# Reshaping a minibinder against a DUF3168 domain-containing protein

The surface this binder covers on its target, a DUF3168 domain-containing protein, consists of a helix dotted with acidic residues and neighboring loops rich in serine. The 94-residue minibinder meets it with helices 1 and 4. Every structure and binding effect here comes from computation, not measurement.

Target: MSLITEIADAVAHELNTANASTFSQSFTAQRSVLPLFDLEDLKELKVTVVPKSVEINGSTRSVSQYDITVDIGIQRKLSNSSTVDAQVESLGMLVDEIAEYLRQRKLTSAAFAAWVSSTNDPVYAVEHLAEKRVFTSVLTVTYRAMK

Starting binder: SGREREVRAEIDGALEEAEDILKNWAERNKSEDAEMAAAEVRRIRRALADGASLDELERRFQALHDRIAREAPDDPMLIRIIRFFLELIVRARQ

Predicted structure:
């Protein structure tokens, strides 16, 4: 199993093993190769962990620094029963909670990797919201491993 | 007024979202406090539909927050959820 796949699986596992009171909304994180869903699937909140990039730099003659980046997509088709604004705001709160949960947290199943940084970009995709009534936010997280 | 109708609709949307999240929280965490909070939000929604003033609705939501903060101090996420929606209601009125 590749290093980035191992880390992406570890991120999904870490999110899925959080206790029930950690996040304001429930979800099951899935590791995925592609961040694609049909609109029918998005009726439920989807959290996907997608491998994004590997950067390798020398550190010593026998050890290299691996900076591994994964994208966490947070998506849901908005319901007609609540306002768009209220749903977008509450999903944004969830994105912030996920980012805070992972910040400086060791990955239980990939303890060799250390959290480096997180970026939330886009905070949400305006085109997905306007064209499809879908909230889509991407949280990009970087981990560092010495190998 | 048109503005007041718009604000009332925005508040109702926030209350509906709050009710949904609180019901889910109560189920996931077996939380009687969250169950009570969801029921109070539903009652506030009915008062809104019955024409209660925005001041009364905000006051009741503030009282809900204060009650949960007092009675469930060891459930910080529940308190945070309720505070979040209280802030949405306050902002809708500005």
């Amino acid at each position: 199993m590749s290093l980035i796949t191992e880390i992406a699986d570890a991120v999904a596992h870490e999110l899925n093993t959080a206790n029930a009171s950690t996040f304001s909304q429930s979800f099951t994180a899935q590791r995925s190769v592609l961040p694609l869903f049909d609109l029918e699937d998005l009726k439920e909140l989807k959290v996907t962990v997608v491998p994004k990039s590997v950067e390798i730099n020398g550190s010593t003659r026998s050890v290299s620094q691996y900076d591994i980046t994964v994208d966490i997509g947070i998506q849901r088709k908005l319901s007609n029963s609540s306002t768009v604004d209220a749903q977008v705001e509450s999903l944004g709160m969830l994105v912030d909670e996920i980012a805070e949960y992972l910040r400086q947290r060791k990955l239980t199943s990939a303890a060799f990797a250390a959290w480096v940084s997180s970026t939330n970009d886009p905070v949400y995709a305006v085109e997905h919201l306007a064209e499809k009534r879908v909230f889509t936010s991407v949280l990009t997280v970087t981990y560092r491993a010495m190998k | 007024s048109g503005r007041e109708r718009e604000v009332r609709a925005e508040i109702d949307g926030a209350l509906e979202e709050a009710e949904d999240i609180l019901k889910n929280w109560a189920e996931r965490n077996k939380s009687e406090d969250a169950e009570m909070a969801a029921a109070e939000v539903r009652r506030i929604r009915r008062a809104l539909a019955d024409g209660a003033s925005l001041d009364e609705l905000e006051r009741r939501f503030q009282a809900l927050h204060d009650r949960i903060a007092r009675e469930a101090p060891d459930d910080p996420m529940l308190i945070r959820i309720i505070r979040f929606f209280l802030e949405l209601i306050v902002r809708a009125r500005q």

The start is the first running best, which changes only when a variant outranks it. Swapped residues always belong to the binder.

## R28->K and A52->E

R28, on helix 1, hydrogen-bonds to the backbone of target A20, F23 and S24 and rests against S26. A52, in a loop, has no steady target contact. What do R28->K and A52->E do to predicted affinity?

They lower it sharply. K28 holds only target A20, and E52 stays clear. Lysine probably cannot span the loop as arginine's branched tip does, though either swap could contribute.

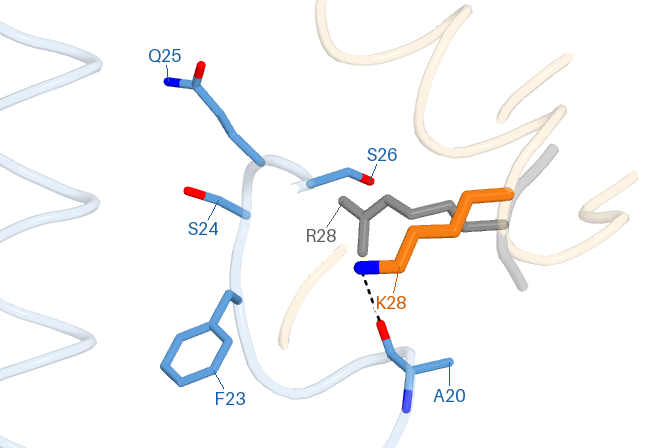
R28->K beside target A20 and F23 to S26, with old side chains gray, new ones orange and target residues blue in all close-ups. These views use one predicted model apiece and draw its polar contacts as dashes; the text follows the consensus of the predictions, so the two can differ.

## R28->T

Is replacing the same loop-bonding arginine through R28->T alone predicted to be affinity-enhancing, affinity-reducing or neutral?

Strongly affinity-reducing. The model cannot place this variant confidently, so its contacts are unknown. Threonine is probably too short to reach the target backbone.

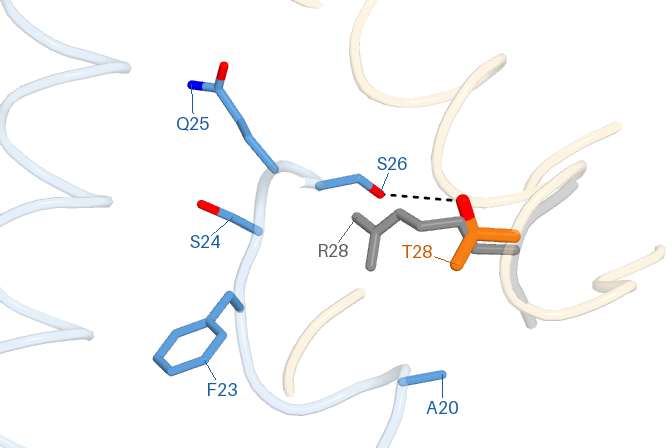
R28->T beside target A20 and F23 to S26.

## I21->V and F84->V

I21, on helix 1, leans on target Q25, while F84, on helix 4, covers target E89, S90 and M93. Do I21->V and F84->V improve modelled complementarity?

No, predicted binding worsens greatly. V21 only grazes target S24 and S90, and V84 keeps just M93. The smaller side chains probably leave gaps, but their effects cannot be separated.

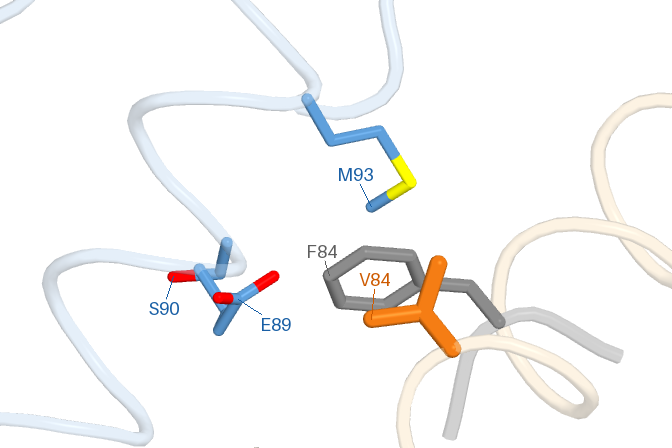
F84->V beside target E89, S90 and M93.

## A14->K

A14, on helix 1, brushes target A86. What does A14->K do to predicted affinity?

It lowers it sharply, and no reliable pose emerges. A long, charged side chain may not fit where alanine sits close to the target helix.

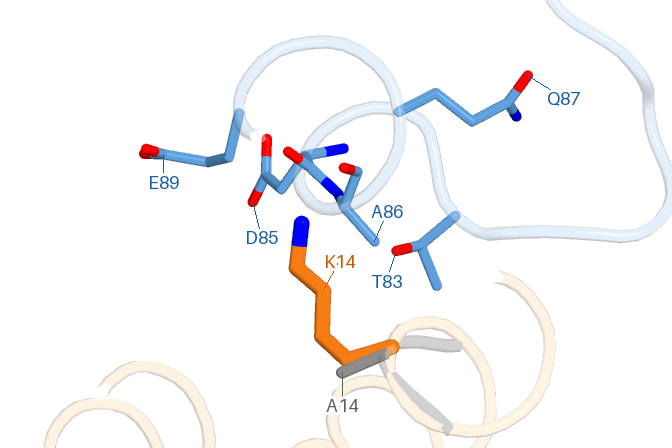
A14->K laid onto the earlier pose, near target T83, D85, A86, Q87 and E89.

## E17->V and F84->H

E17, on helix 1, forms a salt bridge with target R76, hydrogen-bonds to S90 and lies against A86, Q87 and S90. F84 covers target E89, S90 and M93. How would the predictions classify E17->V with F84->H?

As affinity-enhancing, and this variant becomes the running best. V17 touches only target A86, while H84 retains E89 and M93. Binder E16 gains a hydrogen bond to target S82, and binder M77 reaches target S24. Valine may spare the cost of burying a charge, and histidine offers a more polar ring beside a glutamate, but neither earns the credit alone.

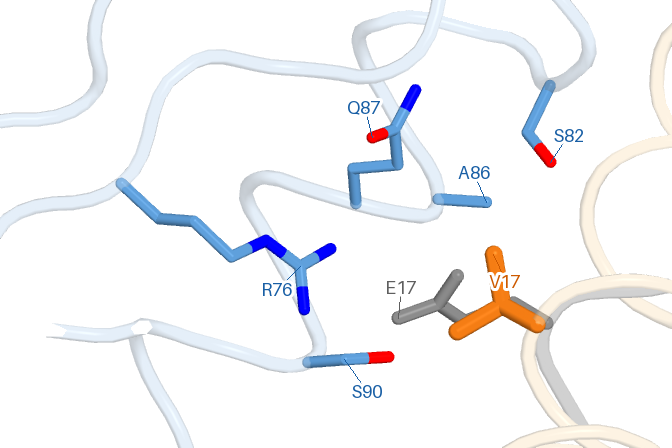
E17->V beside target R76, S82, A86, Q87 and S90.

## L88->V and R91->V

On helix 4, L88 rests against target E89, and R91 forms a salt bridge with it. Do L88->V and R91->V improve modelled complementarity?

No, predicted binding worsens. Neither valine touches the target steadily, probably for lack of reach. This variant cannot show which loss matters.

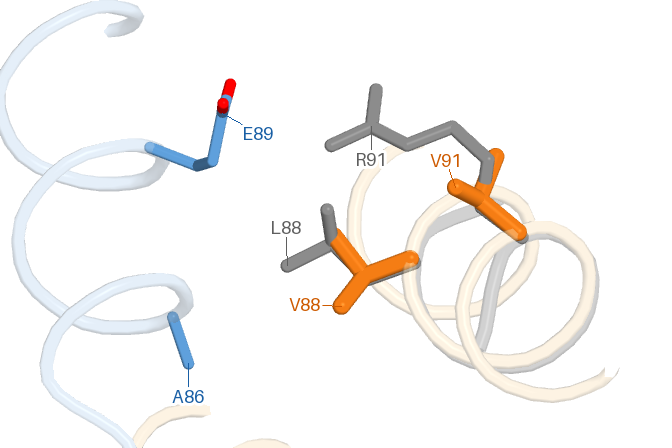
L88->V and R91->V near target A86 and E89.

## F85->Y

F85, on helix 4, makes glancing contact with target S90. What does F85->Y do to predicted affinity?

It lowers it sharply. Y85 makes the same faint contact, so the interface offers no explanation. The added hydroxyl might disturb the binder's own packing.

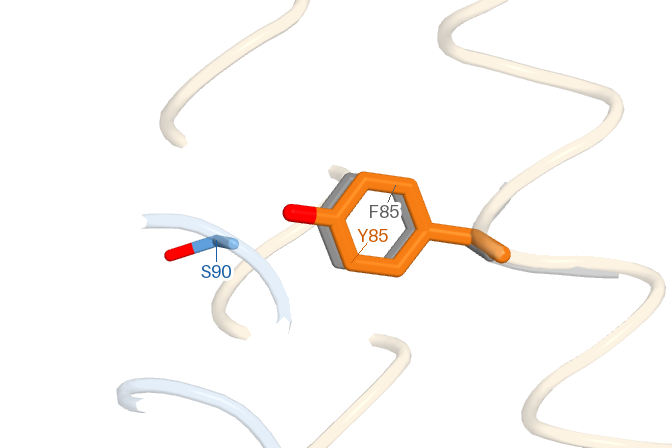
F85->Y near target S90.

## E16->Q

E16, on helix 1, hydrogen-bonds to target S81 and S82 and sits against S81. Is E16->Q predicted to enhance affinity, reduce it or be neutral?

Neutral, so the running best stands. Q16 bonds to the side chain and backbone of target S81 and lies against both serines. An amide can partner a serine hydroxyl too, so the charge seems dispensable.

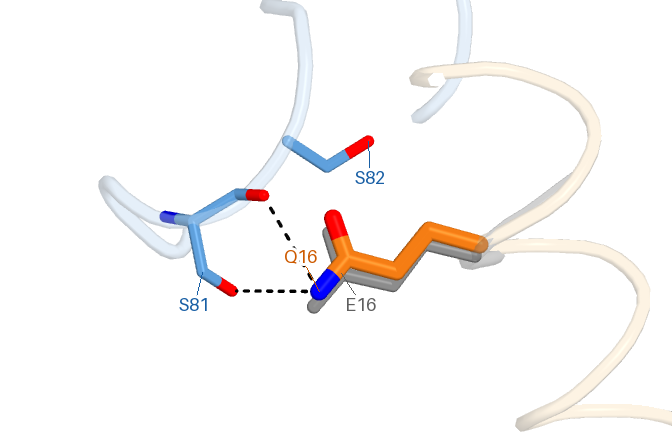
E16->Q beside target S81 and S82.

## W25->Y

W25, on helix 1, lies across target S21 and S24. Does W25->Y improve modelled complementarity?

Yes, predicted binding improves, and the variant becomes the running best. Y25 keeps target S21, while binder M77 gains contact with target F23. The smaller ring may let the loop settle closer while still offering it a flat surface.

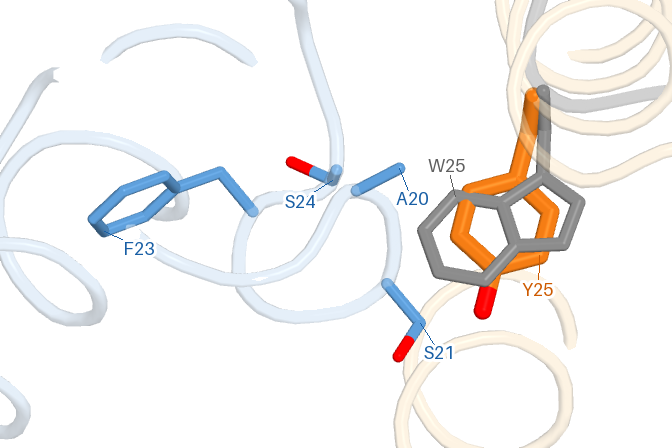
W25->Y beside target A20, S21, F23 and S24.

## Y25->N

Y25 now rests on target S21. What does Y25->N do to predicted affinity?

It lowers it sharply. N25 has no steady target contact, and binder N29 loses its hydrogen bonds to the backbone of target A20 and S21. Tyrosine may be large enough to brace this loop without crowding it, whereas asparagine is too small.

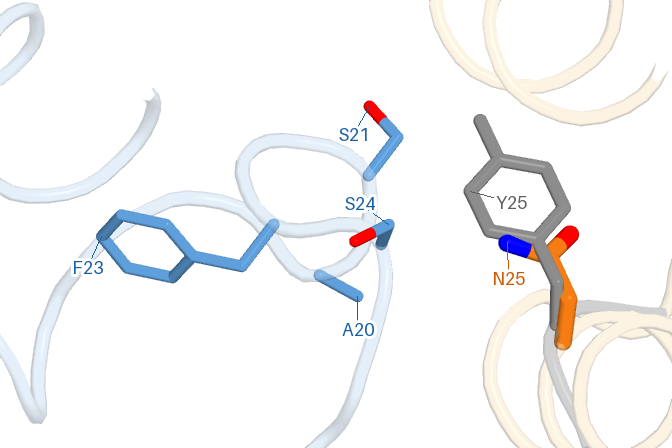
Y25->N near target A20, S21, F23 and S24.

## R28->F and L88->R

R28 bonds to the backbone of target A20 and F23 and touches S26, while L88 contacts target E89. Are R28->F and L88->R together predicted to be enhancing, reducing or neutral for affinity?

Strongly reducing. F28 lies against target Q25 and S26 but cannot donate side-chain hydrogen bonds, and binder N29 loses target A20. R88 forms a salt bridge with target E89 and touches D85 and A86. The weakened hold on the loop probably outweighs these gains, although neither swap is isolated.

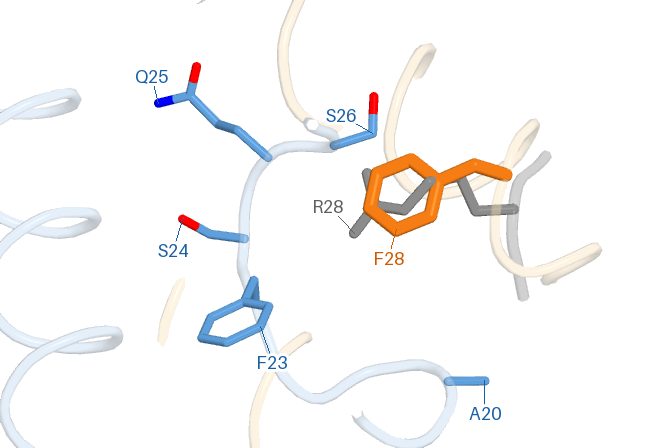
R28->F beside target A20 and F23 to S26.

## M77->S

M77, on helix 4, nestles among target S21, F23, S24 and E97. Does M77->S improve modelled complementarity?

No, predicted binding worsens greatly, and the binder's placement becomes uncertain. Flexible, nonpolar methionine probably fills a space between the target's loop and helix that serine would leave empty.

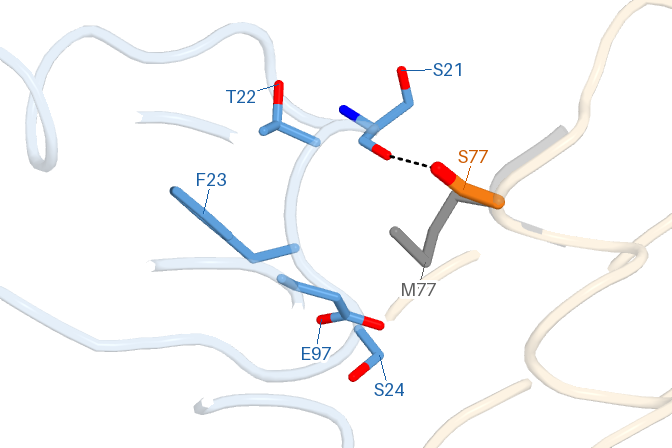
M77->S near target S21 to S24 and E97.

## I21->F

I21 still leans on target Q25. What does I21->F do to predicted affinity?

It lowers it sharply. Despite its size, F21 has no steady target contact. The rigid ring may not fit isoleucine's space, unsettling the binder's position.

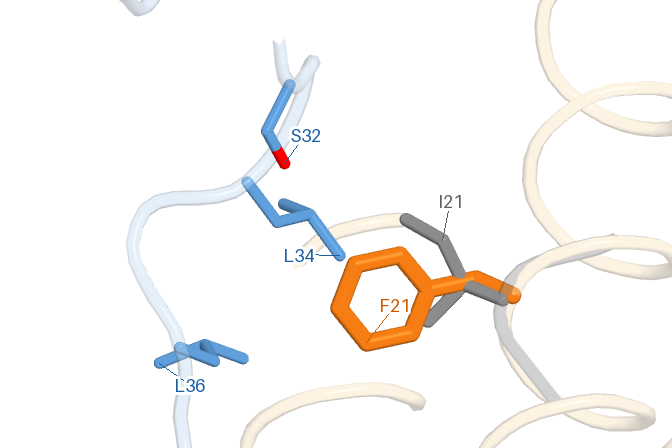
I21->F with the old binder laid onto the new pose, showing target S32, L34 and L36.

## E87->R

E87, on helix 4, has no steady target contact. Would the predictions class E87->R as affinity-enhancing, affinity-reducing or neutral?

Affinity-enhancing, making this variant the running best. R87 has no steady contact either, so direct interactions do not explain the gain. A positive charge may suit the acidic target helix from a distance, or stabilize the binder itself.

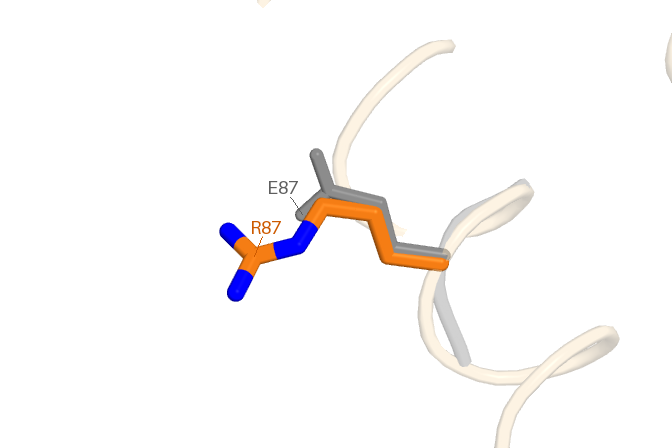
E87->R, with no target residue close enough to be drawn.

## R91->V

R91 lies against target E89 and forms a salt bridge with it. Does R91->V alone improve modelled complementarity?

No, predicted binding is essentially unchanged, and the running best stays. V91 loses the contact, while binder R28 regains a bond to the backbone of target S24. The salt bridge seems expendable, which points to L88->V in the earlier paired loss, though the background has since changed.

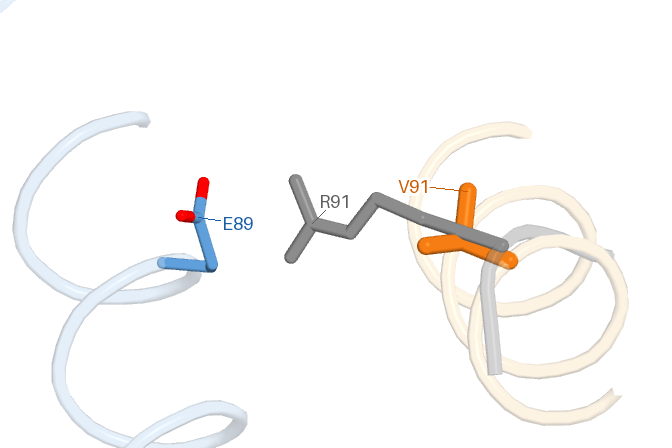
R91->V near target E89.

## R28->T in the current design

R28 bonds to the backbone of target A20 and F23 and touches S26. What does R28->T do to predicted affinity in this background?

It lowers it, though less severely than before. T28 only skims target S26, and binder N29 loses target A20. Binder Y25 gains a hydrogen bond to target S21 and contact with S24, perhaps partly offsetting threonine's short reach.

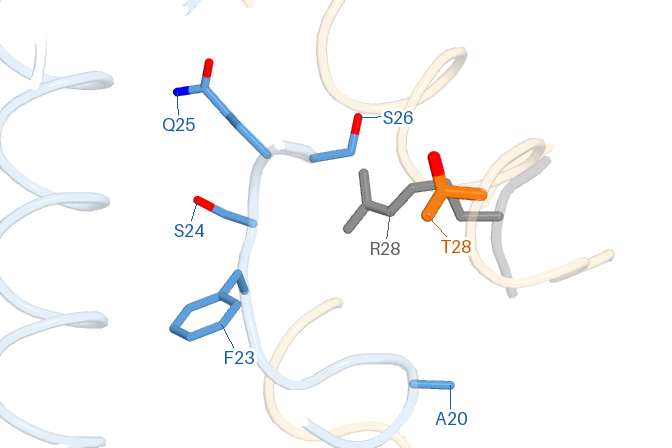
R28->T near target A20 and F23 to S26.

## G13->M

G13, on helix 1, lightly brushes target S82, T83 and A86. Is G13->M predicted to enhance affinity, reduce it or leave it alone?

To reduce it, even though M13 gains contact with target Q87. Glycine probably permits a close approach that a long side chain obstructs.

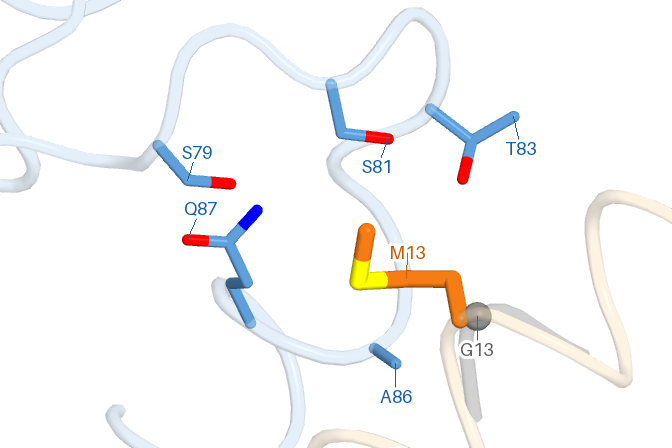
G13->M near target S79, S81, T83, A86 and Q87.

## E16->D

E16 hydrogen-bonds to target S81. Does E16->D improve modelled complementarity?

No, predicted binding holds steady, and the swap is not kept. D16 bonds to target S82 instead. The adjacent serines apparently offer alternative partners to polar side chains of different lengths.

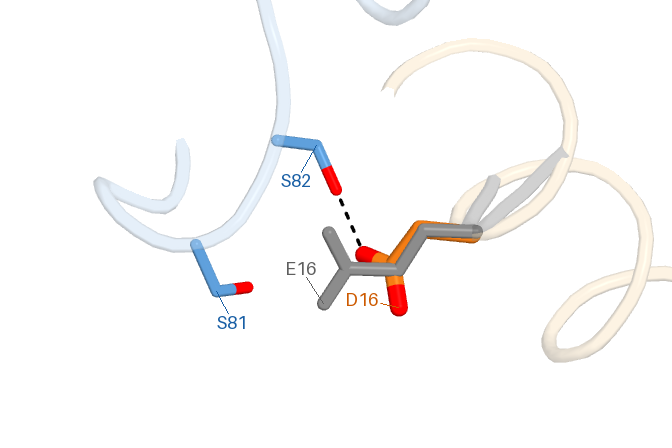
E16->D beside target S81 and S82.

## What the target asks of a binder

The overall best carries E17->V, F84->H, W25->Y and E87->R. Its modelled interface is confident, and its predicted binding is far better than the start's.

Final binder: SGREREVRAEIDGALEVAEDILKNYAERNKSEDAEMAAAEVRRIRRALADGASLDELERRFQALHDRIAREAPDDPMLIRIIRHFLRLIVRARQ

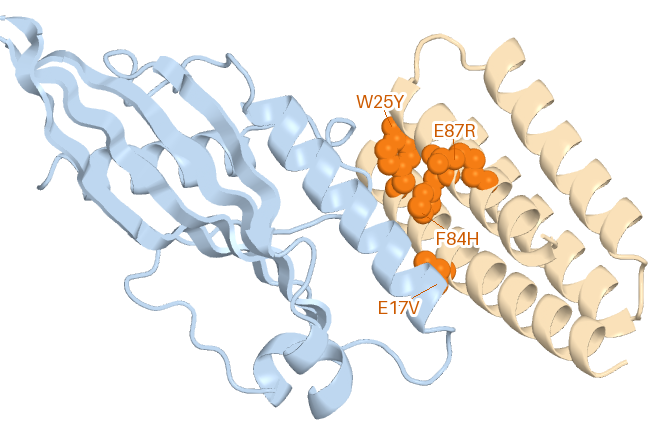
The final complex, with the target pale blue, the binder pale orange and side chains that differ from the start as orange spheres.

The predictions favor a firm hold on the target loop from A20 to S26. Binder R28 donates hydrogen bonds to its backbone, and every variant replacing that arginine fares worse. Binder N29, never swapped, adds further backbone bonds. Around them, the preferred side chains are tyrosine at 25, isoleucine at 21 and a long, nonpolar methionine at 77.

Along the target helix, the predictions favor binder V17 against target A86, together with binder H84, whose ring touches target E89 and M93 and finally hydrogen-bonds to S90. Leucine at binder position 88 appears worth keeping, as does phenylalanine at 85, and arginine beats glutamate at 87 without steady contact. Binder position 16 accepts glutamate, glutamine or aspartate, and the salt bridge from 91 appears optional.

The changes to avoid, by these predictions, are long side chains at binder positions 13 and 14, a bulky ring at 21, and small polar replacements at 25, 28 and 77.